Nanobody variants against an Acidithiobacillus FeoA-like protein

The target is a ferrous iron transporter FeoA-like domain-containing protein from Acidithiobacillus, possibly a single domain of it: MTQVLSPHRLSSARAGEQVEICAIQTSAQERRRLLGLGLRPGCLAQICQGPNAQGAVLQIGSVRIALGRPWLESIAVRRFGGPTLKAGNRQDD

The starting binder is a nanobody (VHH): QVQLVESGGGVVQPGRSLRLSCAASGFTSGIVMMGWYRQAPGKQRELVASIFTDSGRANYADSVKGRFTISRDNSKNTMYLQMNSLKPEDTAVYYCAKEVFVYTDAYVYWGQGTQVTVSS

A model of the two together, with the target as the first chain:
């Protein structure tokens, strides 16, 4: 069965969480810039600050990356073992 | 149309191994991520392992790191989950999933699940 779902966005994560970067759904130019900074599909990111109106600070390995608010809406994420996973949430299914 | 069929589940004793398979059919384009979720009785479904088809990069939940290995056979459109050192806590229905990201959308395809039971 096929489902069209809006993916979770980095803007929906909380400080202290670790998320998996799934896709960078920005312009090609913006995506290339983020990839050059080490933000790529498959990487694990720790939320160090935010998300808030100014953006967020992520930790990827030993590197910290500051992202402004608009970027957070265009980055798809998911997390391991979360209690409200879309597939396992009885209210959603 | 995309179809996913899991196999390889069963009943095993603690400390033993199982290998799950997920045969995928159907064409998709975009960024593709495949993964294994599990759901134990009375618990929510959780992601335990993922693999990105382009790079082969894999990630794991902390509870299975070092014991489970996700892999993909590049010639057969099949994903595997090698589960070693199984514990009673690993008992669950295991589902394979294929997530495809296109523009601002995501498509999620689910298998029907395969039961894994770890008990003495």

In the starting complex, the nanobody's CDR3 runs alongside the target's N-terminal segment, forming backbone hydrogen bonds with target Gln3 and Leu5. CDR2 covers target Glu20 and the loop around Pro41 and Gly42, while target Arg78 meets residues from CDR1, CDR3 and the framework. Numbering is sequential along each chain and follows no antibody scheme. All structures here are predicted, and every binding outcome is computed from their interfaces rather than measured.

Each variant is built on and compared with the current lead, initially the starting design. The first combines p.Phe101Tyr, p.Val102Thr and p.Tyr109Asn in CDR3 and is predicted to improve binding. Binder Tyr101 keeps the phenylalanine's place against target Pro7, Cys22, Ala23 and Ala76, a largely nonpolar patch suited to a ring, and also reaches Leu5. Binder Thr102 makes a backbone hydrogen bond to target Gln25, which the valine only grazes, and binder Asn109 hydrogen-bonds to target Thr2, where the tyrosine simply rests. Other hydrogen bonds come and go across the interface, and no single mutation can take the credit. All three carry forward.

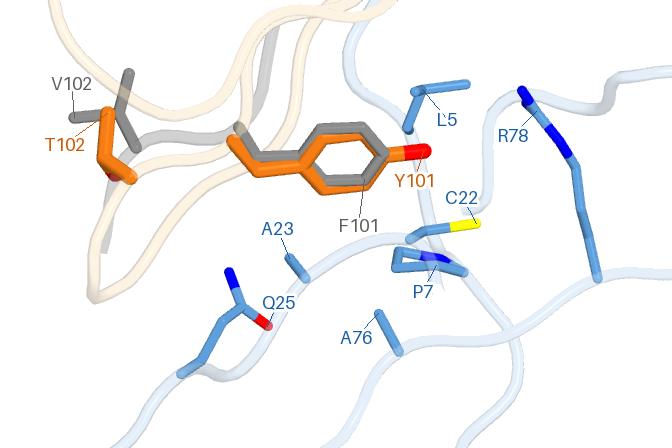
The p.Phe101Tyr and p.Val102Thr mutations, with old side chains in gray, new ones in orange, and target residues including Leu5, Pro7, Cys22 and Gln25 in blue. Throughout, dashed lines are the polar contacts of just the one model drawn; the text goes by what most predictions agree on, which may be fewer bonds.

With p.Asn59Ile, p.Thr102Ser and p.Val108Asn, the modelled interaction gets much weaker. The variant has no reliable placement on the target, so only the lead's contacts offer clues. There, Asn59 in CDR2 hydrogen-bonds to target Glu20 and the Gly42 backbone, which an isoleucine side chain cannot do. Val108 in CDR3 lies against target Leu5, an unfavorable neighbor for a polar amide. Either mismatch could be responsible, and the serine's effect cannot be separated from theirs.

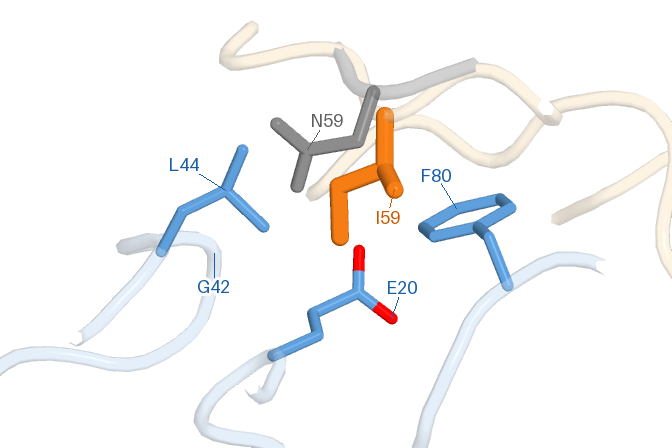
The p.Asn59Ile mutation laid onto the lead's pose, near target Glu20, Gly42, Leu44 and Phe80.

On its own, p.Val108Leu is predicted to impair binding severely, and no dependable complex emerges. The binder's valine pairs its backbone with that of target Gln3 while its side chain meets target Leu5. Leucine is also hydrophobic, but it is longer and lacks the beta branch that favors an extended backbone. This suggests that shape matters here as well as nonpolar character.

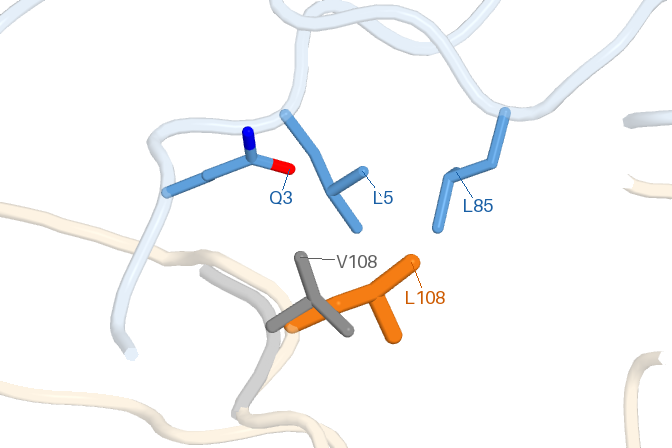
The p.Val108Leu mutation superimposed on the lead's pose, with target Gln3, Leu5 and Leu85.

A variant carrying p.Ser55Arg, p.Arg57Ser and p.Tyr101Arg is far less likely to bind, by the model, and its position on the target is uncertain. In the lead's CDR2, Ser55 only brushes target Pro41, while Arg57 lies over target Gly42 and Cys43 and hydrogen-bonds to the Gly42 backbone. A serine probably cannot span that distance. Replacing binder Tyr101 with arginine would also bring a charge onto the nonpolar patch around target Ala23, a plausible cause that this combination does not isolate.

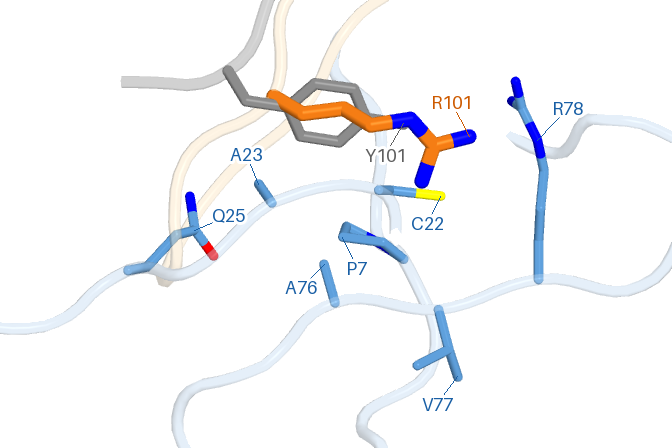
The p.Tyr101Arg mutation placed in the lead's pose, among target Pro7, Cys22, Ala23, Ala76 and Arg78.

The CDR3 mutation p.Tyr103Arg leaves predicted binding about the same. The tyrosine contacts target Thr26 and hydrogen-bonds to Arg31 in a target helix, whereas the arginine only skims target Gln25 and Thr26. Giving up those contacts costs little, which suggests that this edge of the site contributes little overall. The lead keeps Tyr103.

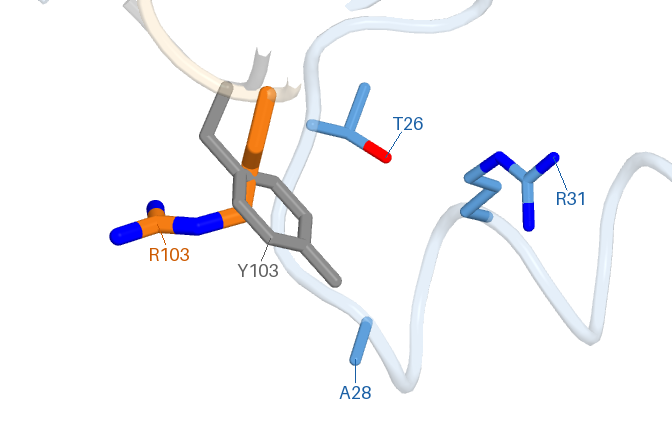
The p.Tyr103Arg mutation beside target Thr26, Ala28 and Arg31.

Two positions along, p.Asp105Tyr performs on a par with the current lead in silico. The aspartate has only a glancing contact with target Gln25, while the tyrosine settles against target Val4. Further contacts appear elsewhere, including one between binder Tyr101 and target Leu85. These additions bring no clear predicted advantage, so the mutation is not retained.

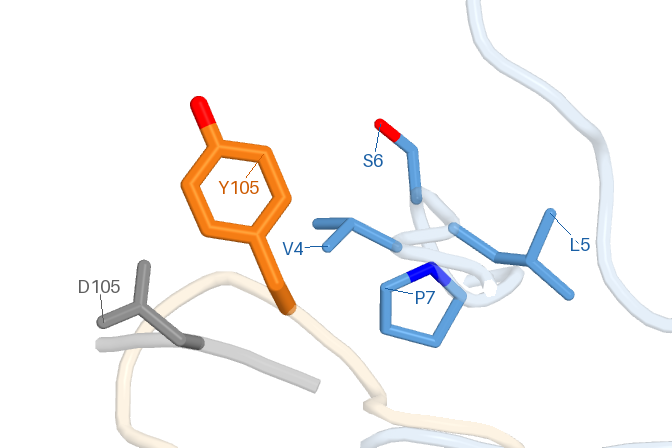
The p.Asp105Tyr mutation alongside target Val4, Leu5, Ser6 and Pro7.

With p.Tyr107Asp, also in CDR3, the modelled interaction is essentially unchanged. The ring rests on target Thr2 and Val4, and the aspartate hardly reaches that segment. Binder Thr104 gains a backbone hydrogen bond to target Arg9, which may offset the loss. An aromatic side chain seems dispensable here in this background, though Tyr107 stays in the lead.

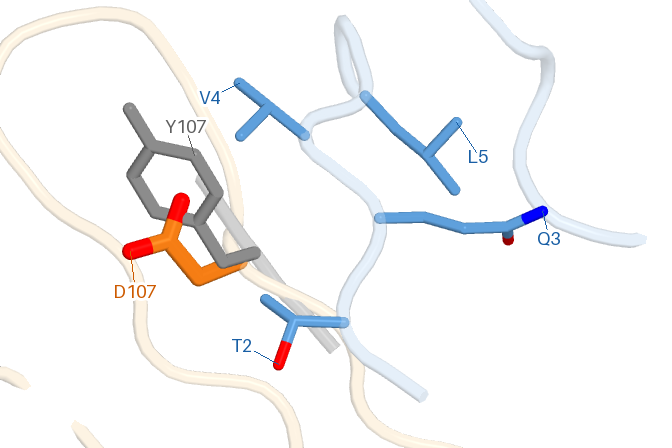
The p.Tyr107Asp mutation next to target Thr2, Gln3, Val4 and Leu5.

In CDR1, p.Met33Glu gives a variant predicted to bind far more weakly, with no trustworthy bound arrangement. The methionine sits just within reach of target Arg78, so an acid might seem a natural partner. However, binder Glu99 already forms a salt bridge with that arginine, and target Glu20 is nearby. Another carboxylate may concentrate too much negative charge in a small space.

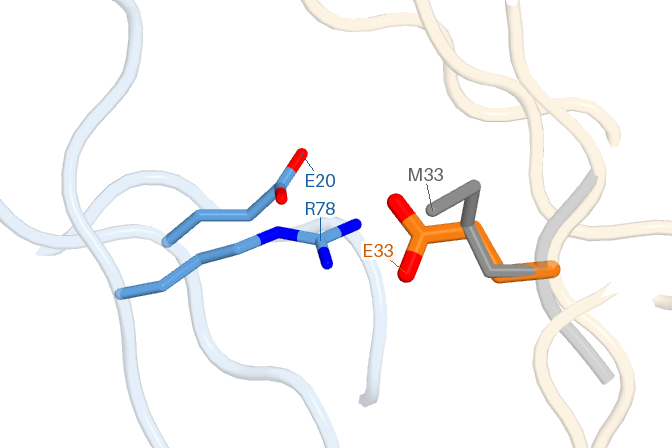
The p.Met33Glu mutation overlaid on the lead's pose, with target Glu20 and Arg78.

The combination of p.Ser50Tyr, p.Tyr101Met and p.Tyr107Asn underperforms badly in silico and cannot be placed with confidence. In the lead, Ser50 of CDR2 hydrogen-bonds to target Glu20 and sits against target Phe80, where a tyrosine may be too bulky. Methionine at binder position 101 removes the flat ring from the nonpolar patch, and asparagine at 107 removes the ring beside target Thr2 and Val4. Since aspartate is tolerated at 107, the first two mutations are the likelier causes, although neither is tested alone.

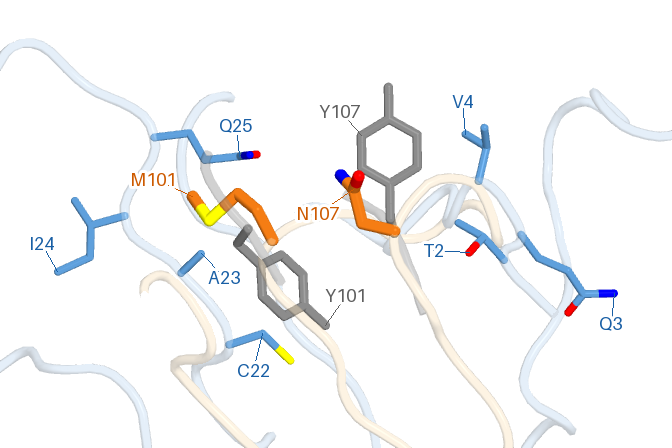
The p.Tyr101Met and p.Tyr107Asn mutations laid onto the lead's pose, with target residues including Thr2, Val4, Cys22 and Ala23.

The CDR2 variant p.Arg57Tyr is predicted to bind more tightly. Tyrosine gives up the arginine's hydrogen bond to the target Gly42 backbone but stays against Gly42 and Cys43, and binder Ser55 gains a hydrogen bond to the backbone of target Pro41. A ring may suit the flat surface that a glycine exposes, and removing a positive charge near target Arg40 may also help. This variant becomes the current lead.

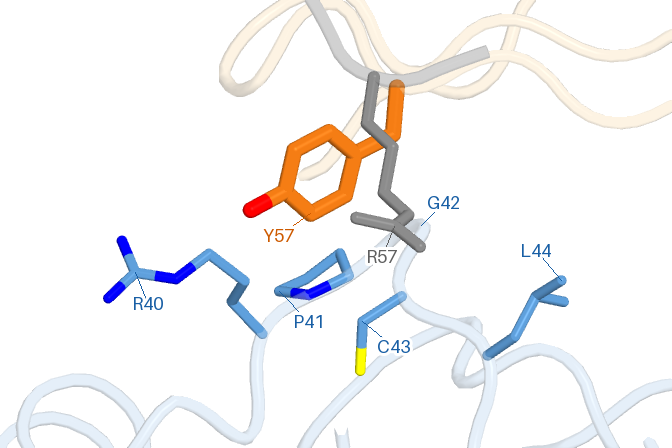
The p.Arg57Tyr mutation against the target stretch from Arg40 to Leu44.

Back in CDR1, p.Met33Val is predicted to impair binding. Valine makes fuller contact with target Arg78 than methionine does, but offers its charged group no polar partner. The binder's framework gains contacts with target Gly81, while CDR2 loses its hydrogen bond to target Pro41 and its contact with Cys43, and binder Glu99 leaves target Leu5. Closer nonpolar contact with the arginine apparently does not pay for these shifts.

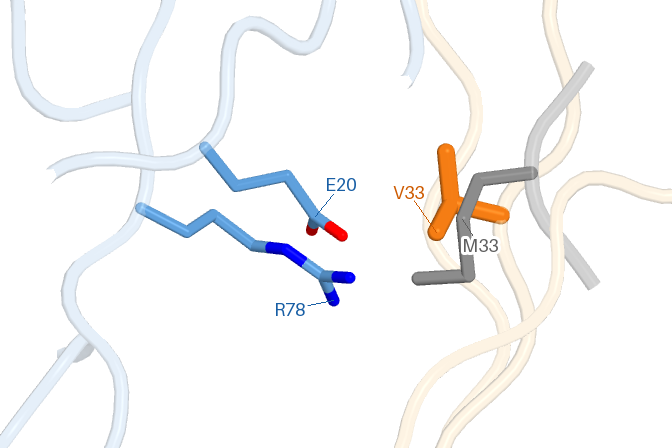
The p.Met33Val mutation near target Glu20 and Arg78.

The modelled interaction gets weaker with p.Tyr107Ala. In the current lead this CDR3 ring leans on target Thr2, whereas alanine scarcely meets the N-terminal segment. Despite some gains elsewhere, the flanking binder residues lose contacts, Ala106 with target Pro7 and Val108 with target Gln3. Aspartate is tolerated here in the earlier lead, so the missing ring is an incomplete explanation. A side chain as small as alanine may let the strand shift, or the different background may matter.

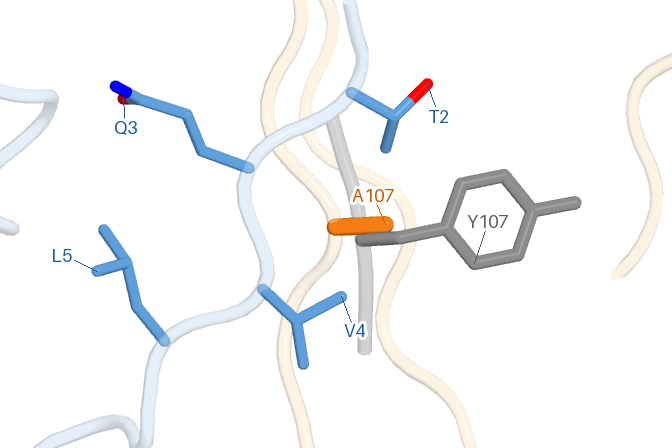
The p.Tyr107Ala mutation beside target Thr2, Gln3, Val4 and Leu5.

The p.Val108Thr variant is much less likely to bind, by the model, which finds no convincing way to seat it. Threonine is close to valine in size and shares its beta branch, but replaces a methyl group with a hydroxyl. In the lead, that side chain nestles against target Gln3 and Leu5. The likely penalty is burial of a polar group without a hydrogen-bonding partner.

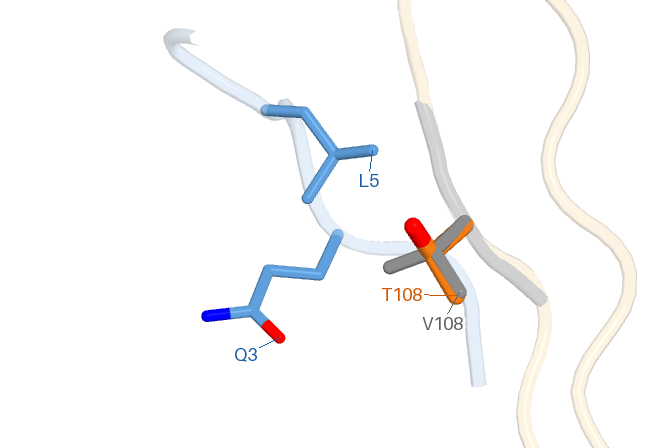
The p.Val108Thr mutation set into the lead's pose, next to target Gln3 and Leu5.

Near the base of CDR3, p.Glu99Tyr is predicted to weaken binding greatly. Tyrosine preserves the contact with target Leu5 but loses the salt bridge to target Arg78. Hydrogen bonds from binder Ser55 to target Pro41 and from binder Trp110 to target Met1 also disappear, and new contacts elsewhere do not compensate. The simplest reading is that the arginine needs a countercharge when the binder covers it.

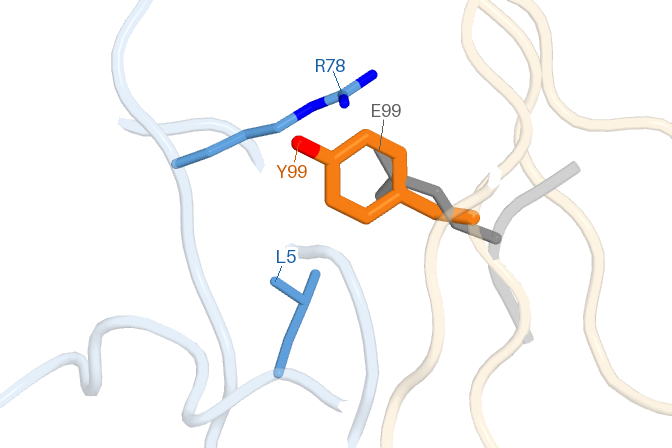
The p.Glu99Tyr mutation with target Leu5 and Arg78.

The CDR1 variant p.Ile31Leu underperforms the current lead by a wide margin in silico. Isoleucine touches both target Ala23 and Pro41, linking the surfaces engaged by CDR3 and CDR2. Leucine has the same atoms with the branch one carbon further out, so it may fit this spot poorly. With no reliable structure for the variant, the contacts cannot explain why the effect is so large.

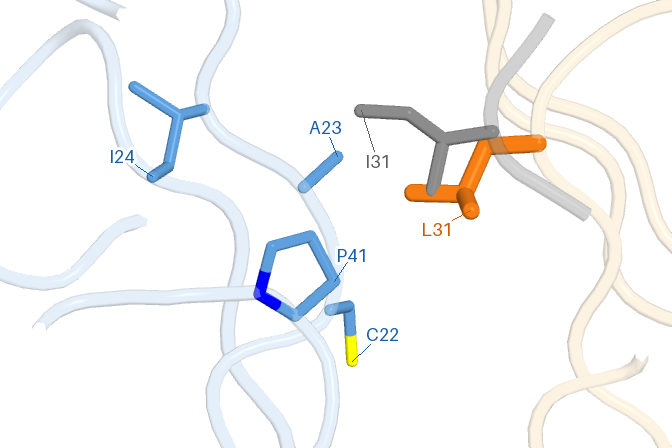
The p.Ile31Leu mutation among target Cys22, Ala23, Ile24 and Pro41.

Predicted binding holds roughly steady with p.Phe52His in CDR2. Phenylalanine covers target Glu20, Cys22, Pro41 and Gly42. Histidine stays on Pro41 and Gly42, loses Cys22 and hydrogen-bonds to Glu20. This looks like an even exchange of nonpolar surface for a polar interaction, and the lead retains Phe52.

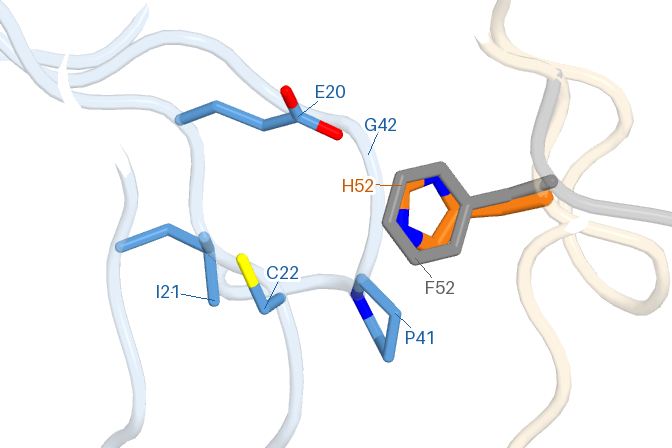
The p.Phe52His mutation facing target Glu20, Cys22, Pro41 and Gly42.

With p.Met33Ser in CDR1, the modelled interaction gets much stronger. The serine hydrogen-bonds to target Arg78, replacing the methionine's marginal contact. Binder Glu46 and Leu47 engage target Gly81, the latter backbone to backbone, and binder Glu99 reaches target Leu85, although contacts with target Thr26, Pro41 and Cys43 are trimmed. The Gly81 contacts also appear with valine, so they are unlikely to explain the gain alone. More probably, serine suits the position because it is small and polar without glutamate's charge. The mutation joins the current lead.

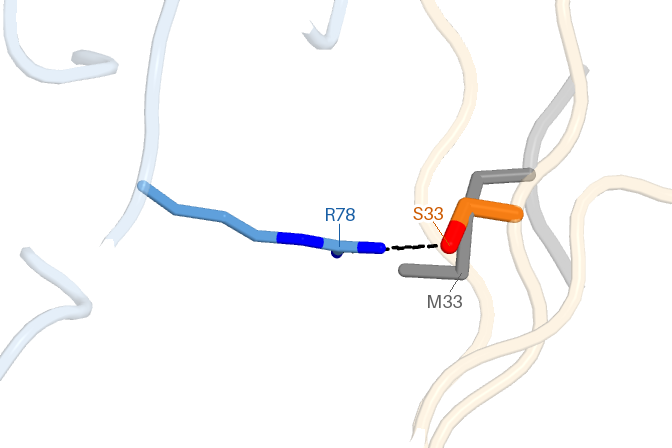
The p.Met33Ser mutation beside target Arg78.

Applied to the lead that now carries Ser33, p.Val108Leu is predicted to impair binding sharply. This time the complex can be placed, and leucine keeps both the backbone pairing with target Gln3 and the contact with target Leu5. The only evident loss is between binder Glu99 and target Leu5. The longer side chain may crowd that area, but the contacts do not account for the size of the drop. Val108 stays.

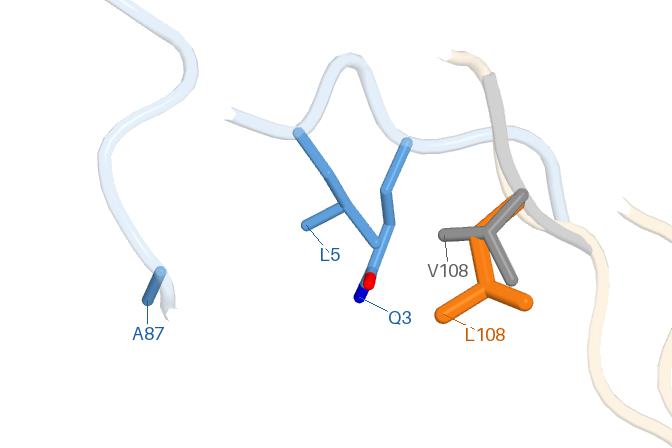
The p.Val108Leu mutation near target Gln3, Leu5 and Ala87.

The best design of the series carries p.Met33Ser, p.Arg57Tyr, p.Phe101Tyr, p.Val102Thr and p.Tyr109Asn. Its interface is modelled with confidence, and it is predicted to bind far more tightly than the starting design.

Its sequence is: QVQLVESGGGVVQPGRSLRLSCAASGFTSGIVSMGWYRQAPGKQRELVASIFTDSGYANYADSVKGRFTISRDNSKNTMYLQMNSLKPEDTAVYYCAKEVYTYTDAYVNWGQGTQVTVSS

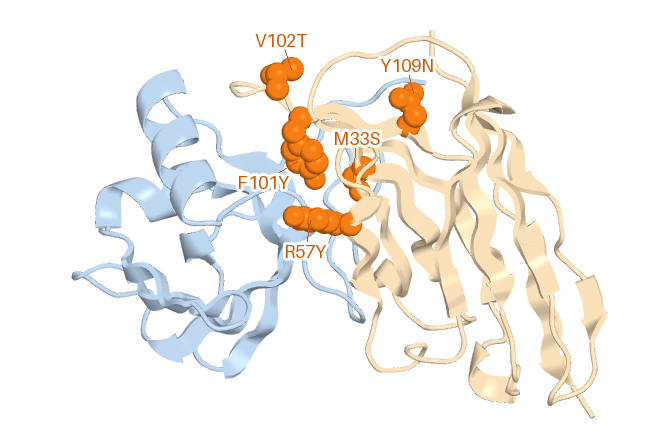
The whole final complex, with the target in pale blue, the binder in pale orange and the side chains that differ from the start as orange spheres.

The predictions favor a binder that gives target Arg78 both a countercharge and a small, neutral hydrogen-bonding partner, here Glu99 and Ser33. They also favor a CDR3 that pairs with the target's N-terminal backbone through Ala106 and Val108, with valine preferred at 108 over both a longer and a more polar side chain. The best designs keep binder Ile31 between target Ala23 and Pro41, and an aromatic ring at binder position 101 on the patch formed by target Leu5, Pro7, Cys22, Ala23 and Ala76. Binder Tyr101, Thr102 and Asn109 are supported only as a set.

In CDR2, the predictions favor tyrosine over arginine at 57, against target Gly42, and accept either phenylalanine or histidine at 52. Binder Ser50 and Asn59 supply polar partners for target Glu20 and appear worth keeping, though that evidence comes from combined mutations. Binder positions 103, 105 and 107 allow more freedom, except for alanine at 107. The changes to avoid, by the model, are glutamate or valine at 33, loss of the acid at 99, and the seemingly conservative swaps of leucine at 31 and leucine or threonine at 108.